Scientist: The target is a bacterial Rrf2 family protein: MKISTKGRYALRMMLEFALHPDECTKINQVAKRQQISEKYLEQIVTILSRAGYVKSMRGAQGGYMLTKEPSEYTVGMILRLTEGSLAPVACLDADEPCGRSSTCVTLDVWRQLNDAINQVVDHVTLADLVKEQLAKPGYTLL

The starting minibinder is: LQALLIRTNEAMYGFKLIHNAIQREKRKRISRLEDEIEAAGGVGAEEKRRQIRALEREMRRVKRAADKVMRVFKRIQDRLVELIEEEKAAAAQ

The predicted pose of the binder on its target:
Amino acid sequence: MKISTKGRYALRMMLEFALHPDECTKINQVAKRQQISEKYLEQIVTILSRAGYVKSMRGAQGGYMLTKEPSEYTVGMILRLTEGSLAPVACLDADEPCGRSSTCVTLDVWRQLNDAINQVVDHVTLADLVKEQLAKPGYTLL
Amino acid sequence: LQALLIRTNEAMYGFKLIHNAIQREKRKRISRLEDEIEAAGGVGAEEKRRQIRALEREMRRVKRAADKVMRVFKRIQDRLVELIEEEKAAAAQ
């Protein structure tokens, strides 16, 4: 399982919005701070906006902000939006698991890996990432 | 020096959250007054519009004060970064 560039950048974009909760953040500001092309970020913010995770402010001004408190977003919420499933193997996603599920001992390994992934991504919030970012040596909020 | 920079970042962020909460509460009060004017069909609206204007003036005043505080935080942050860089340069000699 490999998190796409889209997923990584979506998480970094959401973190930028969370670091500036009292302001509308423009795409070019995110692009400069994160070193990501504006065009690519525009694609990502459309996905985030359609999901209701961000909202545009002032129309023509082009700014965005979070629709929820940072503590209400998990890393898993953001990654699943861009990646779909985070399951390491496809049979964990199936409504009808493979016909060998009761006797397939390797499935237990994949299920344990899947549980570990979900444990991490569903228990780390955007607020947790803000706290870690603010404590990063050399970081300046502005 | 590094610990002070971290605490400055945390203080700046905490201040932003408090300011946002204060302004959000005033926005809610304005919305309630606007709803009351609409519900009454405009009867007795002048007093409520005066209250709205007063709240809007207060919100602008609070915003200007908050901007001044953020500029102070920025100066502190910039100075700490300079001192950290000077400390690194001195250690490299």

Where do they meet?

Colleague: The binder's first helix lies across target residues Ala18 to Glu23, Glu69, and Val130 to Leu142, where a helix runs into the C-terminal tail. Its second helix also touches that tail. All structures and outcomes here are computed, not measured, so real binding may differ.

Scientist: The first step is Q2E. What happens?

Colleague: Computed binding stays level. Binder Glu2 keeps glutamine's contact with target Pro137 and adds a hydrogen bond to the Gly138 backbone, to no evident benefit. The start remains the current lead.

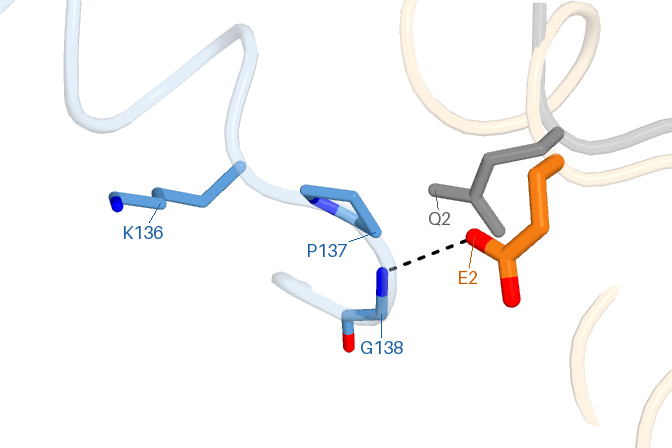
Q2E, with the old side chain gray, the new one orange, and target Lys136, Pro137 and Gly138 blue. Throughout, dashed lines are the polar contacts of just the one model drawn; only those that persist from model to model count as bonds in the text.

Scientist: What about N9W?

Colleague: It underperforms in silico and is dropped. Binder Asn9 hydrogen bonds to the backbones of target Leu134, Tyr139 and Leu141. Tryptophan probably cannot reproduce that network, though the variant has no reliable pose to inspect.

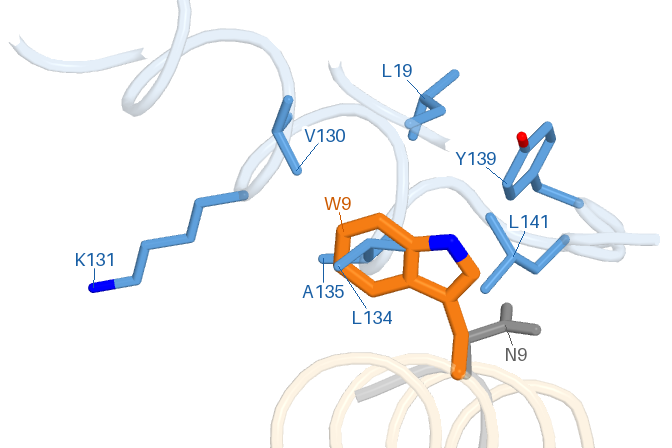
N9W laid onto the earlier pose, near target Leu134, Tyr139 and Leu141.

Scientist: And L5Y?

Colleague: Predicted affinity falls, so binder Leu5 stays. It rests against target Gly138, where a larger ring may fit poorly, but the model cannot place this variant with confidence.

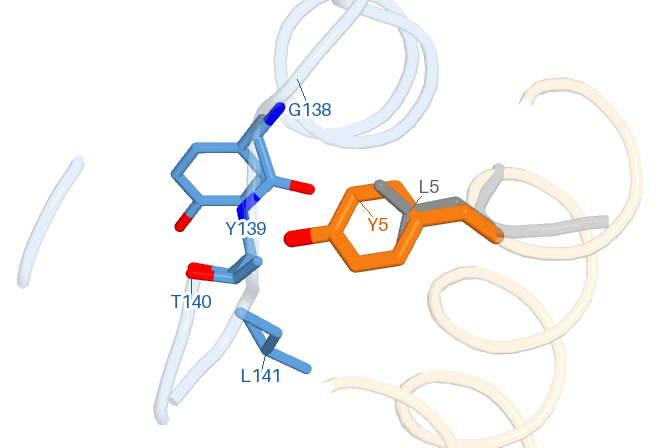
L5Y laid onto the earlier pose, beside target Gly138 to Leu141.

Scientist: How does Y13V fare?

Colleague: Computed binding goes down. Binder Tyr13 nestles among target Leu19, Pro21, Val130 and Leu134 and hydrogen bonds to the Ala18 backbone. Valine gives no dependable pose and is presumably too short to span this hydrophobic patch. Tyrosine stays.

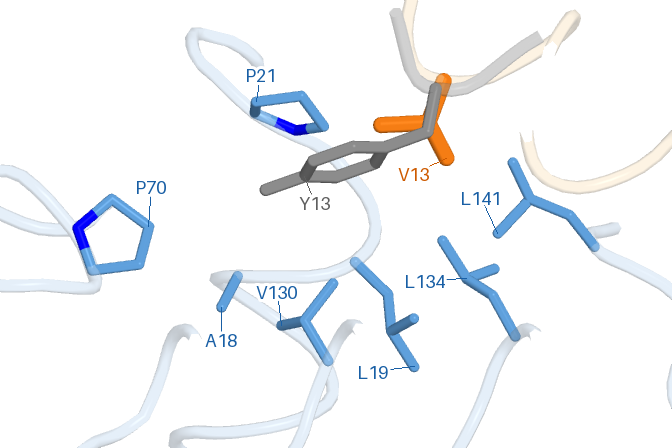
Y13V among target Ala18, Leu19, Pro21, Val130 and Leu134.

Scientist: What does R27V do?

Colleague: It outperforms the start in silico and becomes the current lead. Neither arginine nor valine at binder position 27 touches the target consistently at this step, so the contacts leave the gain unexplained.

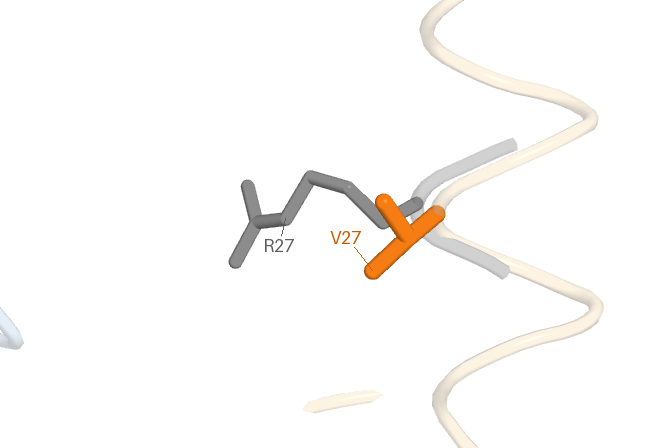
R27V, with the old binder laid onto the new pose and no target residue close enough to draw.

Scientist: With that carried forward, what about L17G?

Colleague: Predicted affinity falls sharply, and the edit is discarded. Binder Leu17 leans on target Pro21, while the variant's placement is uncertain. Glycine removes that nonpolar surface and may also loosen the helix.

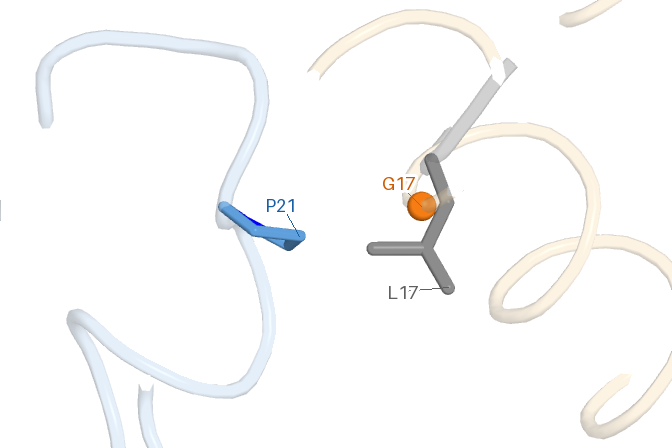
L17G beside target Pro21.

Scientist: And H19E?

Colleague: The variant is far less likely to bind, by the model, so binder His19 stays. Histidine only grazes target Asp22. Glutamate could repel that negative charge, although no trustworthy pose confirms it.

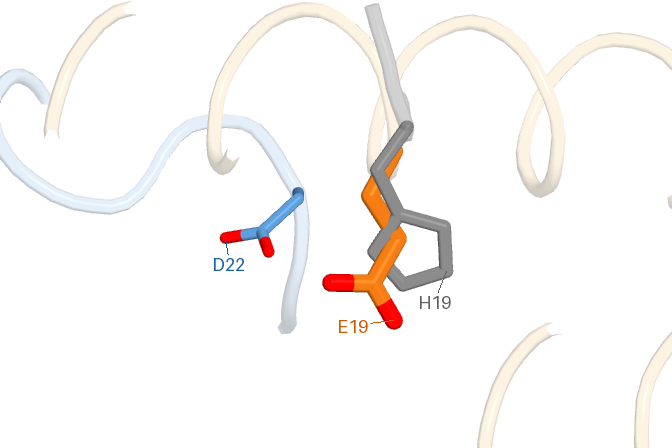
H19E laid onto the earlier pose, near target Asp22.

Scientist: What comes of L5S?

Colleague: Computed binding goes down steeply, and the current lead stands. No convincing pose emerges, but small, polar serine probably cannot cover target Gly138 as binder Leu5 does. With the tyrosine result, this suggests a need for a medium-sized nonpolar side chain.

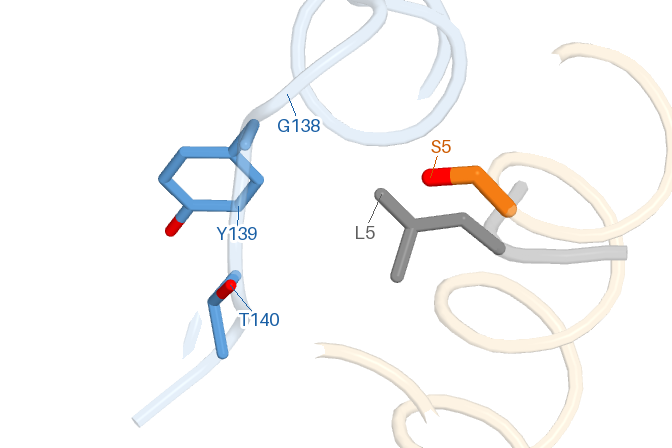
L5S near target Gly138, Tyr139 and Thr140.

Scientist: How about Y13Q?

Colleague: It underperforms badly in silico and is set aside. Glutamine can form hydrogen bonds, but lacks the broad ring that binder Tyr13 lays against target Leu19 and Leu134. Lost packing is the likely cause, though the bound arrangement is unresolved.

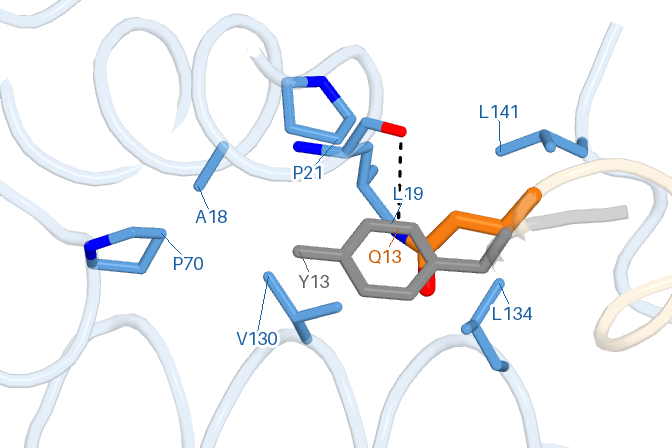
Y13Q among target Ala18, Leu19, Pro21, Val130 and Leu134.

Scientist: What does I6L give?

Colleague: It is predicted to diminish binding, so binder Ile6 stays. Both isomers touch target Ala135, and binder Tyr13 even gains contact with target Leu141. The contacts don't account for the loss.

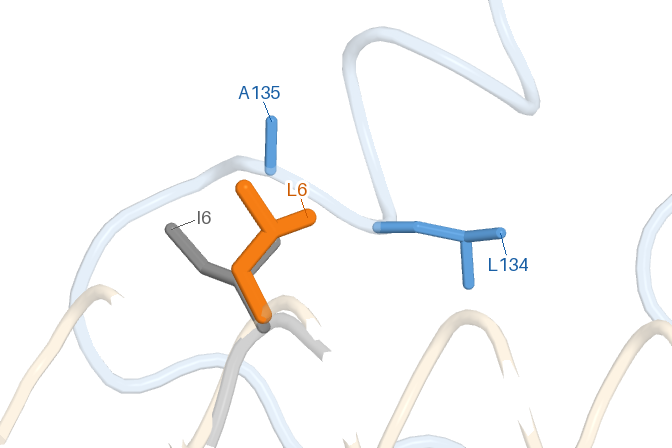
I6L beside target Leu134 and Ala135.

Scientist: And Y13W?

Colleague: Predicted affinity is about the same, leaving the current lead in place. Binder Trp13 keeps the hydrogen bond to target Ala18 and trades Pro21 for Pro70, Ala127 and Leu141, while binder Lys16 gains a salt bridge to target Glu23. Either large aromatic side chain seems to suit this patch.

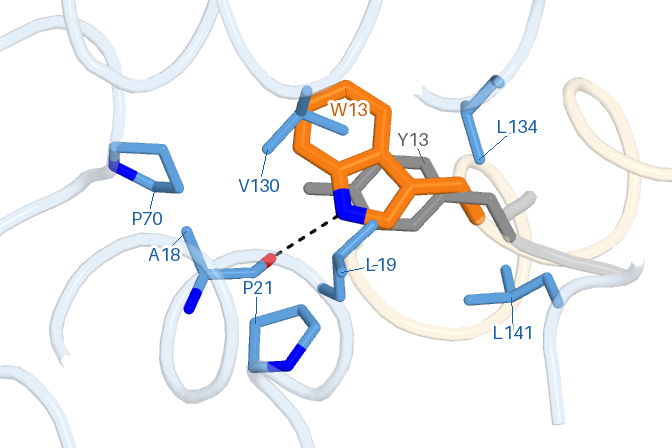
Y13W among target Ala18, Leu19, Pro70, Leu134 and Leu141.

Scientist: What happens with N20G?

Colleague: Computed binding goes up greatly, making this the current lead. Binder Asn20 presses on target Pro21 and Asp22, which glycine merely brushes. Binder Tyr13, Lys16 and Leu17 gain contacts with target Leu141, Glu23 and Pro70, respectively, while binder Asn9 and Lys16 lose packing against target Tyr139 and Leu141. Removing asparagine may let the helix settle more favorably.

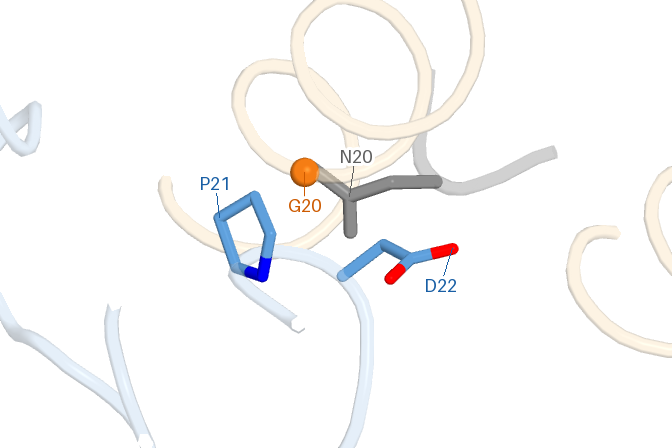
N20G beside target Pro21 and Asp22.

Scientist: From there, what about G20F?

Colleague: It ties in silico, so glycine is kept. Binder Phe20 reaches target Pro21, Asp22, Met65, Lys68 and Glu69, while binder Arg24 swaps packing against target Thr67 and Glu69 for a hydrogen bond to the Thr67 backbone. Since a large ring fits, asparagine's drawback may be its polar amide more than its size.

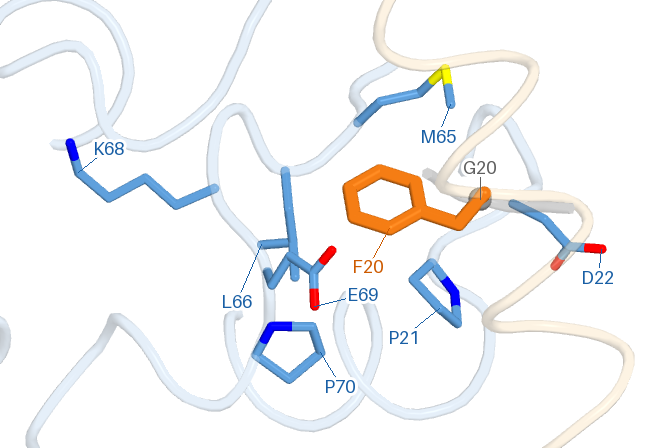
G20F near target Pro21, Asp22, Met65, Lys68 and Glu69.

Scientist: How does K16S do?

Colleague: Predicted affinity falls, and lysine stays. Binder Lys16 forms salt bridges with target Asp22 and Glu23 and a hydrogen bond with His20. Serine retains only a contact with target Pro21, suggesting that this acidic loop rewards reach and positive charge.

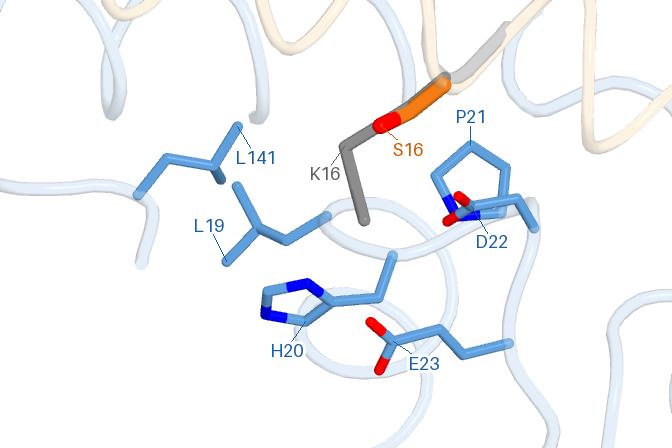
K16S facing target His20, Pro21, Asp22 and Glu23.

Scientist: And Q77T, on the second helix?

Colleague: Computed binding hardly moves, and the edit isn't kept. Threonine gives up binder Gln77's contacts with target Thr140 to Leu142, including backbone hydrogen bonds. Binder Asn9 and Lys74 also lose hydrogen bonds, while binder Leu5 gains contact with target Thr140. Why those losses cost so little is unclear.

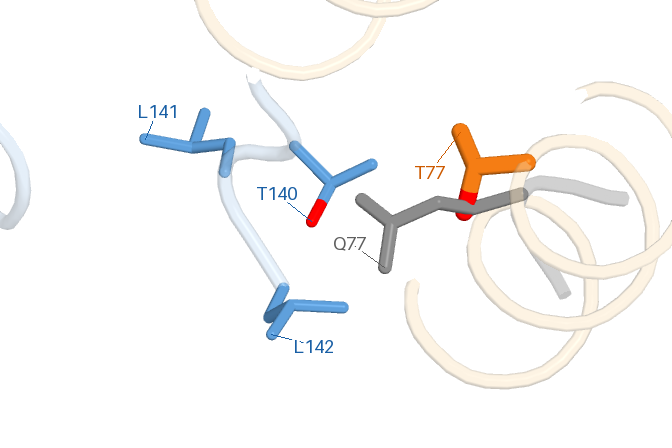
Q77T beside target Thr140, Leu141 and Leu142.

Scientist: What about K28L?

Colleague: It is predicted to boost binding and joins the current lead. Binder Lys28 scarcely reaches target Thr67, whereas leucine sits against it, perhaps suiting threonine's methyl group. Binder Ser31 also gains a hydrogen bond to target Lys55, and binder Lys16 regains contact with target Leu141.

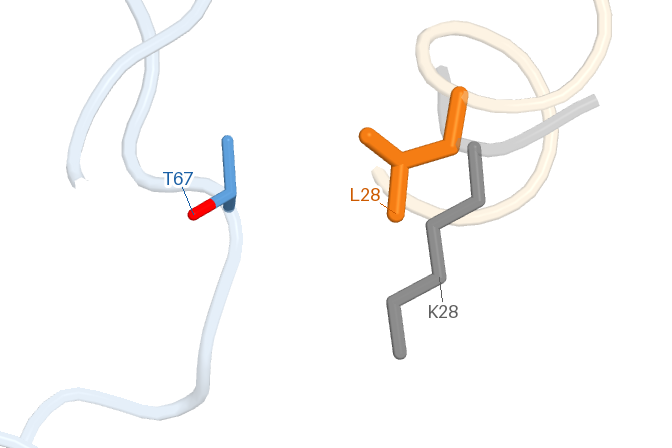
K28L beside target Thr67.

Scientist: What does Q2Y change?

Colleague: Predicted affinity holds steady, so binder Gln2 remains. Tyrosine lies against target Pro137 and Gly138 without glutamine's hydrogen bond to the latter, and binder Lys16 loses touch with target Leu141. As with glutamate, the position looks tolerant.

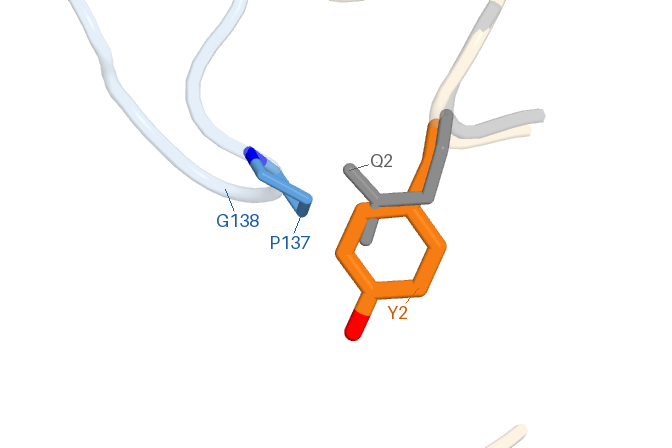
Q2Y beside target Pro137 and Gly138.

Scientist: And N9W, now on the current lead?

Colleague: It again underperforms in silico and is dropped. Binder Trp9 touches target Leu134, Tyr139 and Thr140 but makes none of asparagine's backbone hydrogen bonds. Binder Gln2 and Leu5 also lose their hold on target Pro137 and Gly138, so the ring may wedge the tail away.

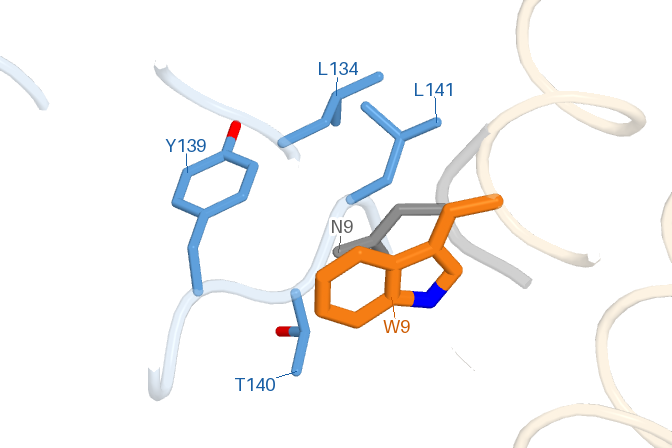
N9W among target Leu134, Tyr139, Thr140 and Leu141.

Scientist: How does K16F compare?

Colleague: By the model, it is less likely to bind. Binder Phe16 preserves lysine's packing and adds target Leu142, but loses the hydrogen bond to His20 and the salt bridges to Asp22 and Glu23. Bulk apparently cannot replace charge here.

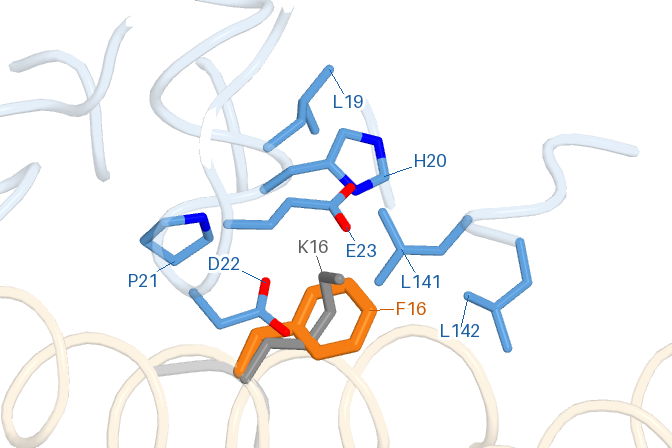
K16F near target His20, Asp22, Glu23 and Leu142.

Scientist: Which design is best overall?

Colleague: The one carrying R27V, N20G and K28L, which far outperforms the start in silico and has a confidently predicted interface: LQALLIRTNEAMYGFKLIHGAIQREKVLRISRLEDEIEAAGGVGAEEKRRQIRALEREMRRVKRAADKVMRVFKRIQDRLVELIEEEKAAAAQ

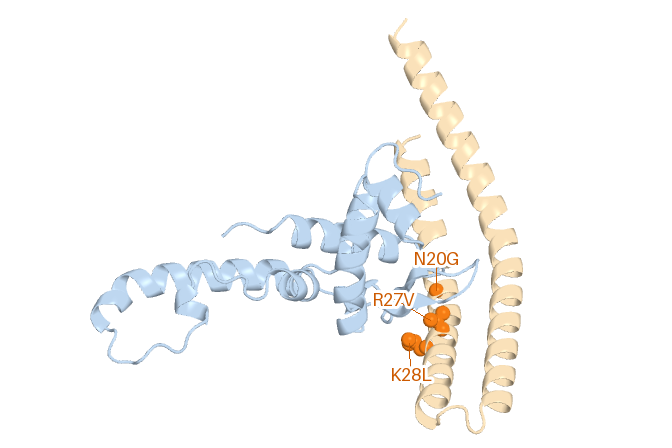
The final complex, with the target pale blue, the binder pale orange and side chains that differ from the start as orange spheres.

Scientist: So what does this target want from a binder?

Colleague: The predictions favor a compact amide at binder position 9 to hydrogen bond with the target's backbone, a large aromatic at 13 for the hydrophobic patch, and a long, positive side chain at 16 for target Asp22 and Glu23. Around these, they favor keeping binder Leu5, Ile6, Leu17 and His19.

Farther along the binder, they prefer glycine or phenylalanine to asparagine at 20, and nonpolar residues at 27 and 28. In the final model, binder Val27 meets target Lys55, Met57 and Met65, and binder Leu28 meets target Thr67. Binder positions 2 and 77 tolerate the edits tried.

They disfavor tryptophan at binder position 9, valine or glutamine at 13, losing the charge at 16, glycine at 17, and an acid at 19. Position 5 accepts neither tyrosine nor serine, and at 6 even leucine lowers predicted affinity.